User: Ribosomal protein uL24 presents a binder with a mixed surface: greasy side chains lie among lysines, acidic residues and exposed backbone. How does a helical minibinder cover the former while satisfying the latter?

The target is: MMKKIKVNDNVLIITGKDKGKKGKVQQVIPKKGKLLIEGLNIYKRHMKSQSETQQAGIIDKEMFVDISNVALIDPNNNEPAKVGISELKDKSKVRINKKTGEVIV

The starting binder is: PTRSDWLRMARNIEEITRKVAAESSSPRKAAELRRIGGQVAEALREAARRGDREPSPRVRDLRRQFNGLARLMLRQIKEEMAQ

Co-folded model of the target and the binder:
Amino acid sequence: MMKKIKVNDNVLIITGKDKGKKGKVQQVIPKKGKLLIEGLNIYKRHMKSQSETQQAGIIDKEMFVDISNVALIDPNNNEPAKVGISELKDKSKVRINKKTGEVIV
Amino acid sequence: PTRSDWLRMARNIEEITRKVAAESSSPRKAAELRRIGGQVAEALREAARRGDREPSPRVRDLRRQFNGLARLMLRQIKEEMAQ
């Protein structure tokens, strides 16, 4: 299935401490439906030692967000969009904004 | 949008243009989409060079023309696939 949200898309956060904020997608994990959003959703995490030279401790860590907890911001109108996929004859795909019918760039 | 955002949008318009135009059963519509798509991409690159923070009236108008034709062509491709 083609990804509805891609790296470098702008998204609106709809849950957590960053709810209502906008951010740019840095990474997508399609199999798990998770996103990494630039500079958002950071919290402290207790990290176990991974090697003899790495000291265990508390480290700031960006955490992945469920794709269902964000909405794409359509660059055409700068508004949250409901994303659809239009499949072409050669199986390539184009994202569309279901509300406007317009392609998402 | 940042400069990189404008440039990425230009590349995306070009990619969409190639995909949709290649599958059109109308050479005239394919040529027109390529023409409009090229104009949109150039206007977006100009926005990047100017450091625009929002789409200019020209970008908005060209994008409307592109979206209208692309929407029509995508509908036609979908109908052809259903036959």
């Amino acid at each position: 299935m083609m990804k509805k949200i891609k790296v470098n898309d702008n998204v609106l956060i709809i849950t957590g401490k960053d709810k209502g904020k906008k951010g740019k997608v840095q990474q997508v994990i399609p199999k798990k439906g998770k996103l990494l959003i630039e500079g958002l959703n950071i919290y402290k995490r207790h990290m176990k030692s991974q090697s003899e030279t790495q000291q265990a401790g508390i480290i700031d860590k960006e955490m992945f967000v469920d794709i269902s907890n964000v909405a794409l911001i359509d660059p055409n109108n700068n508004e949250p969009a409901k994303v659809g996929i239009s499949e072409l004859k050669d199986k390539s795909k184009v994202r569309i904004n279901k509300k406007t019918g317009e392609v998402i760039v | 949008p940042t400069r990189s955002d404008w440039l990425r949008m230009a590349r995306n318009i070009e990619e969409i243009t190639r995909k949709v135009a290649a599958e059109s059963s109308s050479p005239r519509k394919a040529a027109e989409l390529r023409r409009i798509g090229g104009q949109v991409a150039e206007a977006l690159r100009e926005a990047a060079r100017r450091g625009d923070r929002e789409p200019s009236p020209r970008v908005r108008d060209l994008r409307r023309q592109f979206n209208g034709l692309a929407r029509l062509m995508l509908r036609q491709i979908k109908e052809e696939m259903a036959q």

Model: We can compare each candidate with the reference, the best design so far, beginning with that binder. All structures and binding effects here, however believable, are computed rather than measured.

User: What does I16W+E23Y do?

Model: It is predicted to be very harmful. In the binder's first helix, Ile16 rests on target Val103 and Val105, while Glu23 hydrogen-bonds to the backbone of target Lys89 and Asp90. The candidate has no reliable placement, perhaps because one or both rings are too bulky.

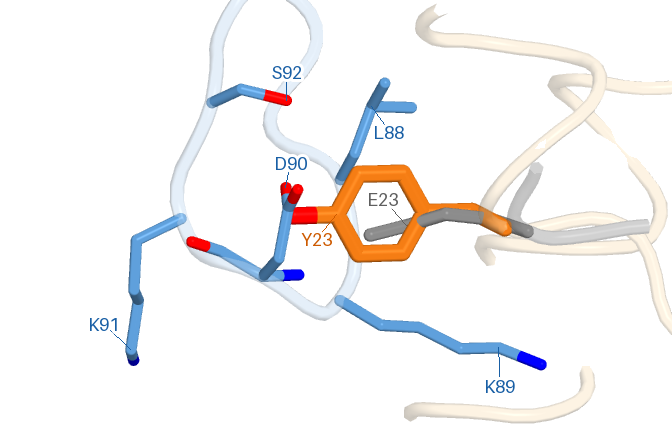
E23Y overlaid on the reference pose near target Leu88, Lys89 and Asp90, with the old side chain gray, the new one orange and target residues blue. The close-ups each come from a single predicted structure, whose polar contacts are dashed; the discussion ignores those that don't recur across predictions.

User: And D5N+R71W?

Model: This candidate is far less likely to bind, by the model, and its position is uncertain. Asparagine cannot keep binder Asp5's salt bridge to target Lys24, and tryptophan may not reproduce the hydrogen bond from Arg71, in helix 3, to target Thr100's backbone.

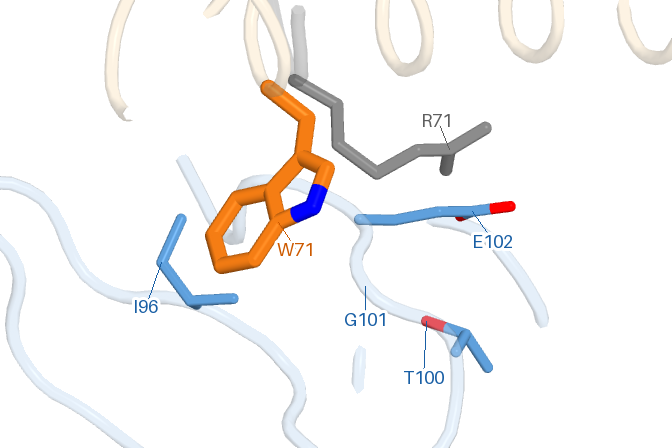
R71W beside target Thr100, Gly101 and Glu102.

User: How about E23V+R71E?

Model: The pair is predicted to be strongly harmful. No clear binding mode emerges. Valine's side chain cannot hydrogen-bond to the target's Lys89–Asp90 loop, and glutamate lacks the donor that binder Arg71 offers target Thr100.

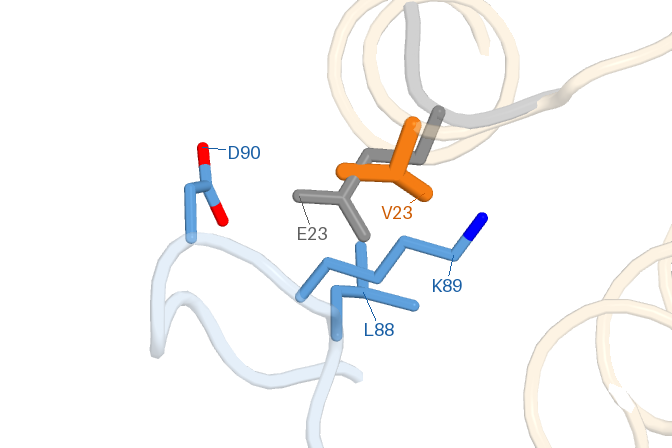
E23V superposed on the reference pose, with target Leu88, Lys89 and Asp90.

User: What happens with S4W+M81T?

Model: Binding is much less likely, by the model. Binder position 4 has no stable contact before or after, but Met81 in helix 3 lies against target Glu87, Leu88 and Lys89, whereas threonine only grazes Lys89. Binder Lys19 and Arg71 also lose their hydrogen bonds to the target backbone, suggesting a looser fit overall.

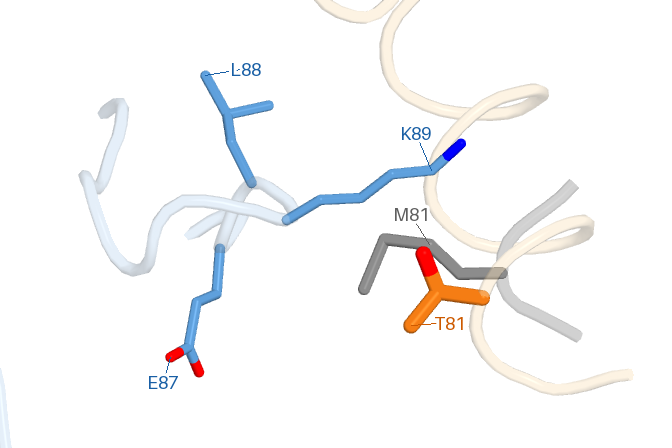
M81T next to target Glu87, Leu88 and Lys89.

User: And S4Y+K19S+M81H?

Model: These mutations are predicted to be very harmful, leaving the docking unresolved. Serine is probably too short to mimic binder Lys19, which leans on target Ser92 and hydrogen-bonds to Lys93's backbone. Histidine may also fit less well than the binder's flexible Met81.

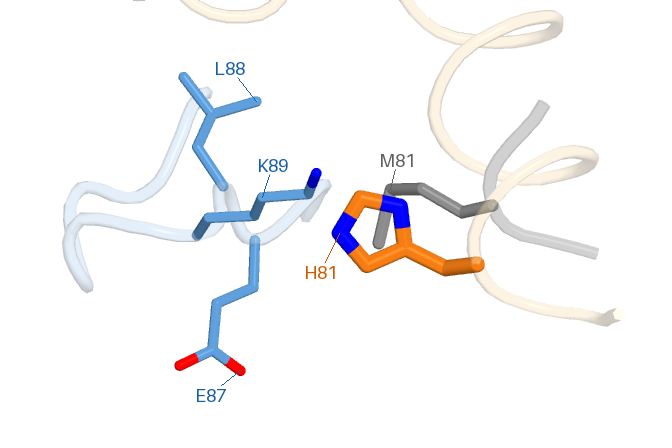
M81H facing target Glu87, Leu88 and Lys89.

User: What about I13V+R71K?

Model: It is predicted to be very helpful and becomes the reference. Binder Val13 still meets target Val105, and Lys71 keeps both the hydrogen bond to target Thr100's backbone and the packing on Gly101. Binder Ala70 now rests against target Val103. Smaller side chains might let the helices settle closer, but such similar contacts hardly explain so large a gain, and neither mutation can be credited alone.

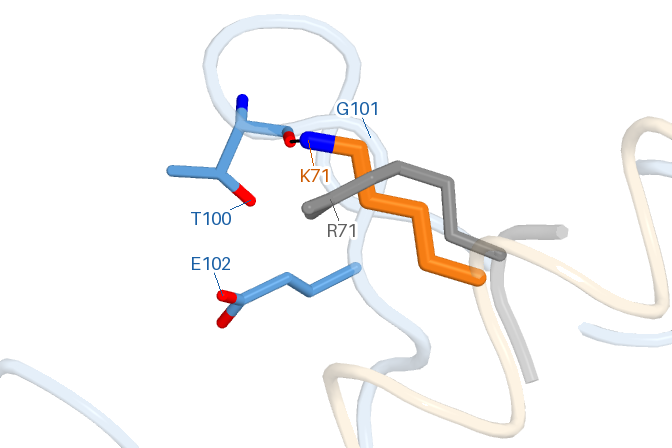
R71K at the target loop of Thr100, Gly101 and Glu102.

User: From there, what does K19M+F66M do?

Model: The candidate is much less likely to bind, by the model, and cannot be placed with confidence. Methionine removes the amine that binder Lys19 offers the target backbone. Binder Phe66 only brushes target Val103, though its ring might support the binder's own fold.

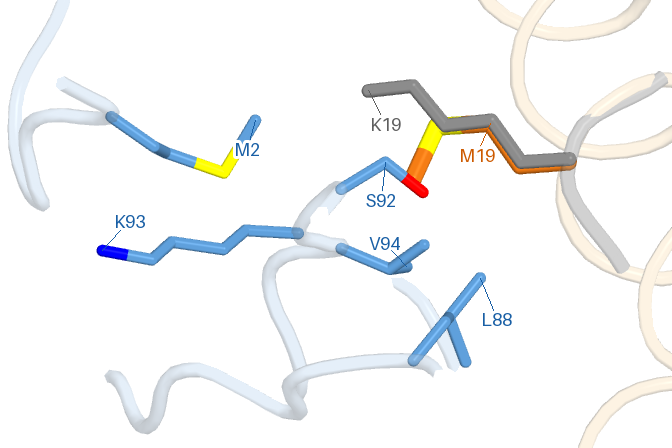
K19M laid onto the reference pose near target Ser92, Lys93 and Val94.

User: And R8N+E23D+K78R?

Model: This set is predicted to be helpful, and all three mutations join the reference. The binder's new Asn8 still contacts the target's Asn8, without placing a positive charge near target Lys24. Binder Asp23 keeps the loop hydrogen bonds, and Arg78 just reaches target Ser86. Binder Thr2 and Ser4 gain hydrogen bonds to target Lys24, and Met9 settles on target Pro75. Relief of charge repulsion is a plausible cause, though it is not isolated.

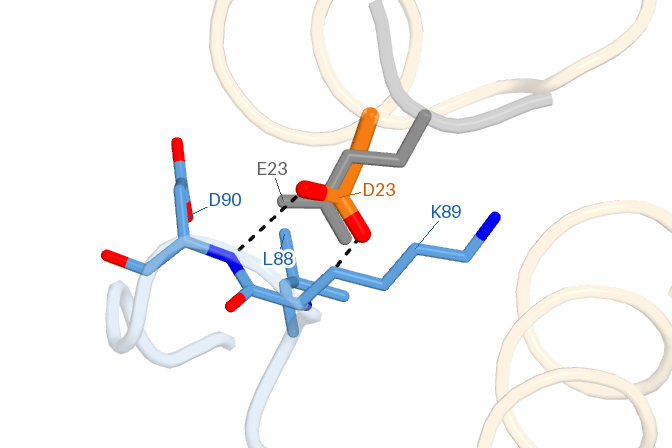
E23D alongside target Leu88, Lys89 and Asp90.

User: How does D5H+R63Q+L74D fare?

Model: It is predicted to be severely harmful, with no trustworthy complex. In the reference, binder Asp5 bonds to target Asn10 and Lys24, and Arg63 to target Pro75's backbone. Binder Leu74 lightly touches target Leu88, Val94, Ile96 and Val103, a greasy setting that probably disfavors aspartate.

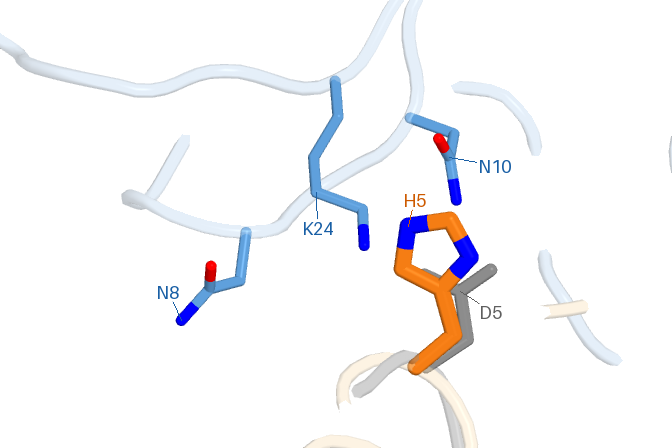
D5H overlaid on the reference pose, with target Asn8, Asn10 and Lys24.

User: What about S4A+R78M?

Model: It is predicted to be harmless but no real gain, so the reference stays. Binder Met78 packs against target Leu88, and Leu74 against target Val94. However, binder positions 2 and 4 lose their hydrogen bonds to target Lys24, and Ile16 leaves target Val94. The changes may cancel.

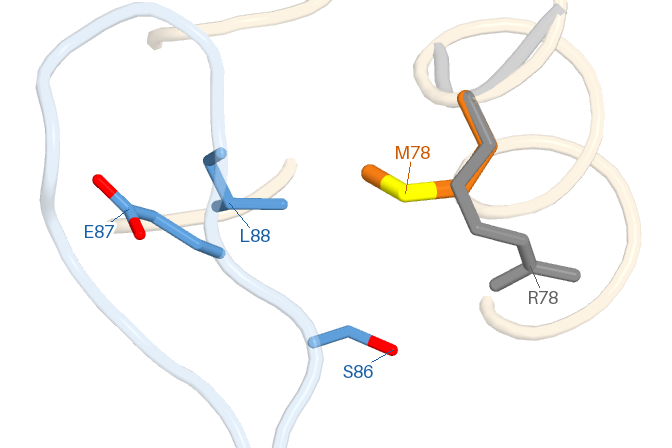
R78M near target Ser86, Glu87 and Leu88.

User: And E15R+V20A?

Model: By the model, this one is far less likely to bind. Binder Glu15 skims target Lys6, so arginine brings like charges together, while Ala20 gives up valine's light contact with target Leu88 and Val94. Despite some new contacts nearby, binder Lys19 loses its hydrogen bond to target Lys93. Repulsion, poorer filling or both could be responsible.

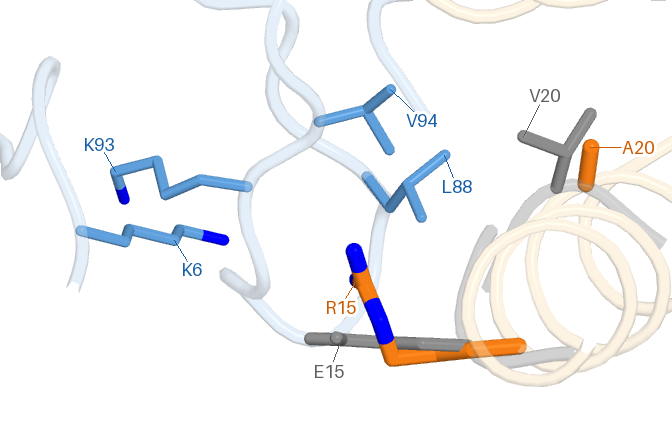
E15R+V20A with target Lys6, Leu88, Lys93 and Val94.

User: What does S4E+D23N change?

Model: It is about as likely to bind, by the model, and is not carried forward. Binder Asn23 keeps the loop's backbone bonds and replaces a like-charge encounter with a hydrogen bond to target Asp90. That may be offset by Glu4 losing serine's bond to target Lys24, and by lost packing at binder Ile16 and Ile77.

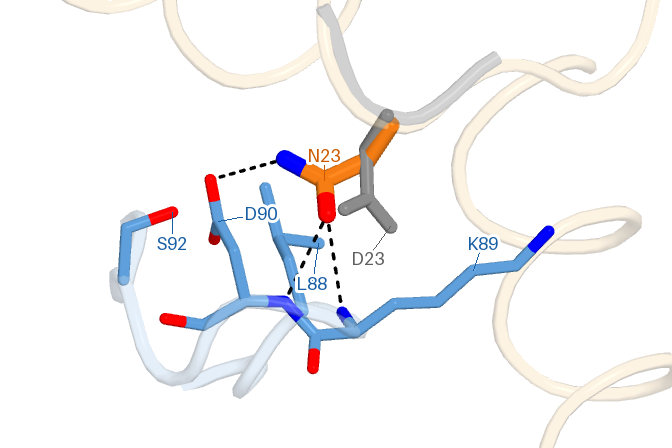
D23N beside target Leu88, Lys89, Asp90 and Ser92.

User: How about T2Y+N12K+I16V?

Model: The combination is predicted to be harmful. Binder Tyr2 loses threonine's bond to target Lys24. Binder Lys12 trades a hydrogen bond to target Val105's backbone for a salt bridge to target Asp9, but approaches the target's positive Arg95. Binder Val16 holds only target Val103, where isoleucine also reaches Val94 and Val105. The new salt bridge apparently cannot repay these losses.

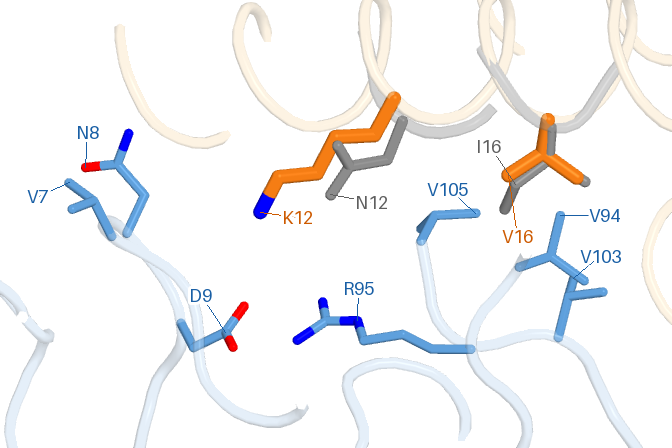
N12K+I16V among target Asp9, Val94, Arg95, Val103 and Val105.

User: And I16E+K19E+M81A?

Model: Binding becomes far less likely, by the model, and no definite arrangement appears. Binder Glu16 would press a charge against the target's valines, Glu19 cannot donate lysine's hydrogen bond, and Ala81 is probably too small to cover target Leu88 and Lys89.

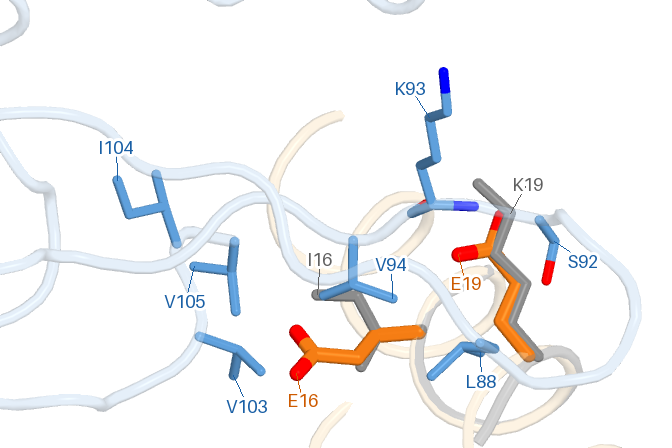
I16E+K19E superposed on the reference pose near target Lys93, Val94, Val103 and Val105.

User: What happens with D23T+L74E?

Model: It is predicted to be very harmful, with the binder's position left in doubt. Threonine may not reach the target backbone as binder Asp23 does, and Glu74 would put a carboxylate in nonpolar surroundings.

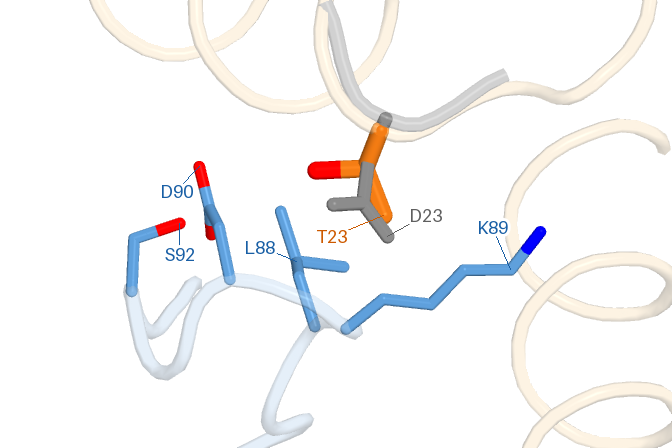
D23T laid onto the reference pose by target Leu88, Lys89 and Asp90.

User: And I16K+D23T?

Model: This candidate is much less likely to bind, by the model, and lacks a dependable pose. Burying binder Lys16 among the target's valines would probably be costly, though Thr23 may share the blame.

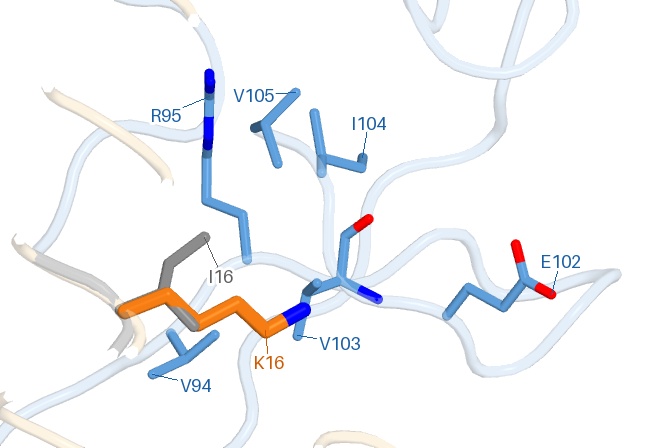
I16K overlaid on the reference pose, with target Val94, Arg95, Val103 and Val105.

User: Which design ranks highest overall?

Model: The one combining I13V+R71K with R8N+E23D+K78R. It has a confidently predicted interface and is far more likely to bind than the start, by the model.

Its sequence is: PTRSDWLNMARNVEEITRKVAADSSSPRKAAELRRIGGQVAEALREAARRGDREPSPRVRDLRRQFNGLAKLMLRQIREEMAQ

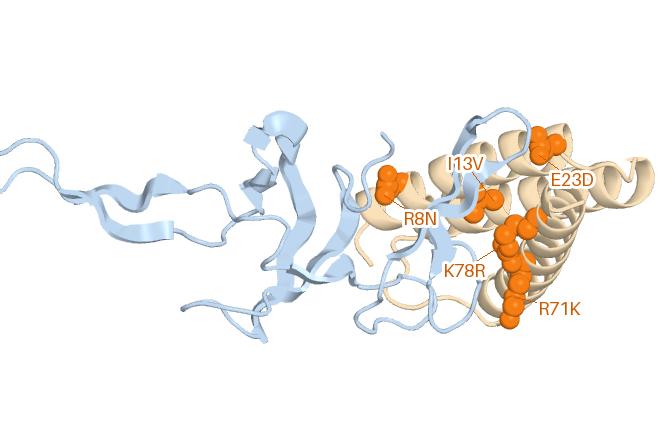
The whole final complex, with the target pale blue, the binder pale orange and side chains that differ from the start as orange spheres.

User: So what does this target want from a binder?

Model: The predictions favor a nonpolar center, though grouped mutations make each position's preference an inference. Binder Met9, Val13, Ile16 and Ala70 cover the patch of target Val94, Val103 and Val105, with binder Leu74 nearby. Binder Ile77 and Met81 cover target Leu88 and Lys89.

Around that center, they favor side chains that hydrogen-bond to target backbone: binder Asn12, Lys19, Arg63, Lys71, and aspartate or asparagine at 23. Binder Asp5 and Glu80 pair with target Lys24 and Lys89 respectively, and a neutral residue seems to suit binder position 8. Positions 4 and 78 tolerate some variety.

On the binder, the predictions argue against charge at 16 or 74, a larger or smaller residue at 16, replacing Lys19 or Met81, and positive charge beside target Lys6 or Lys24.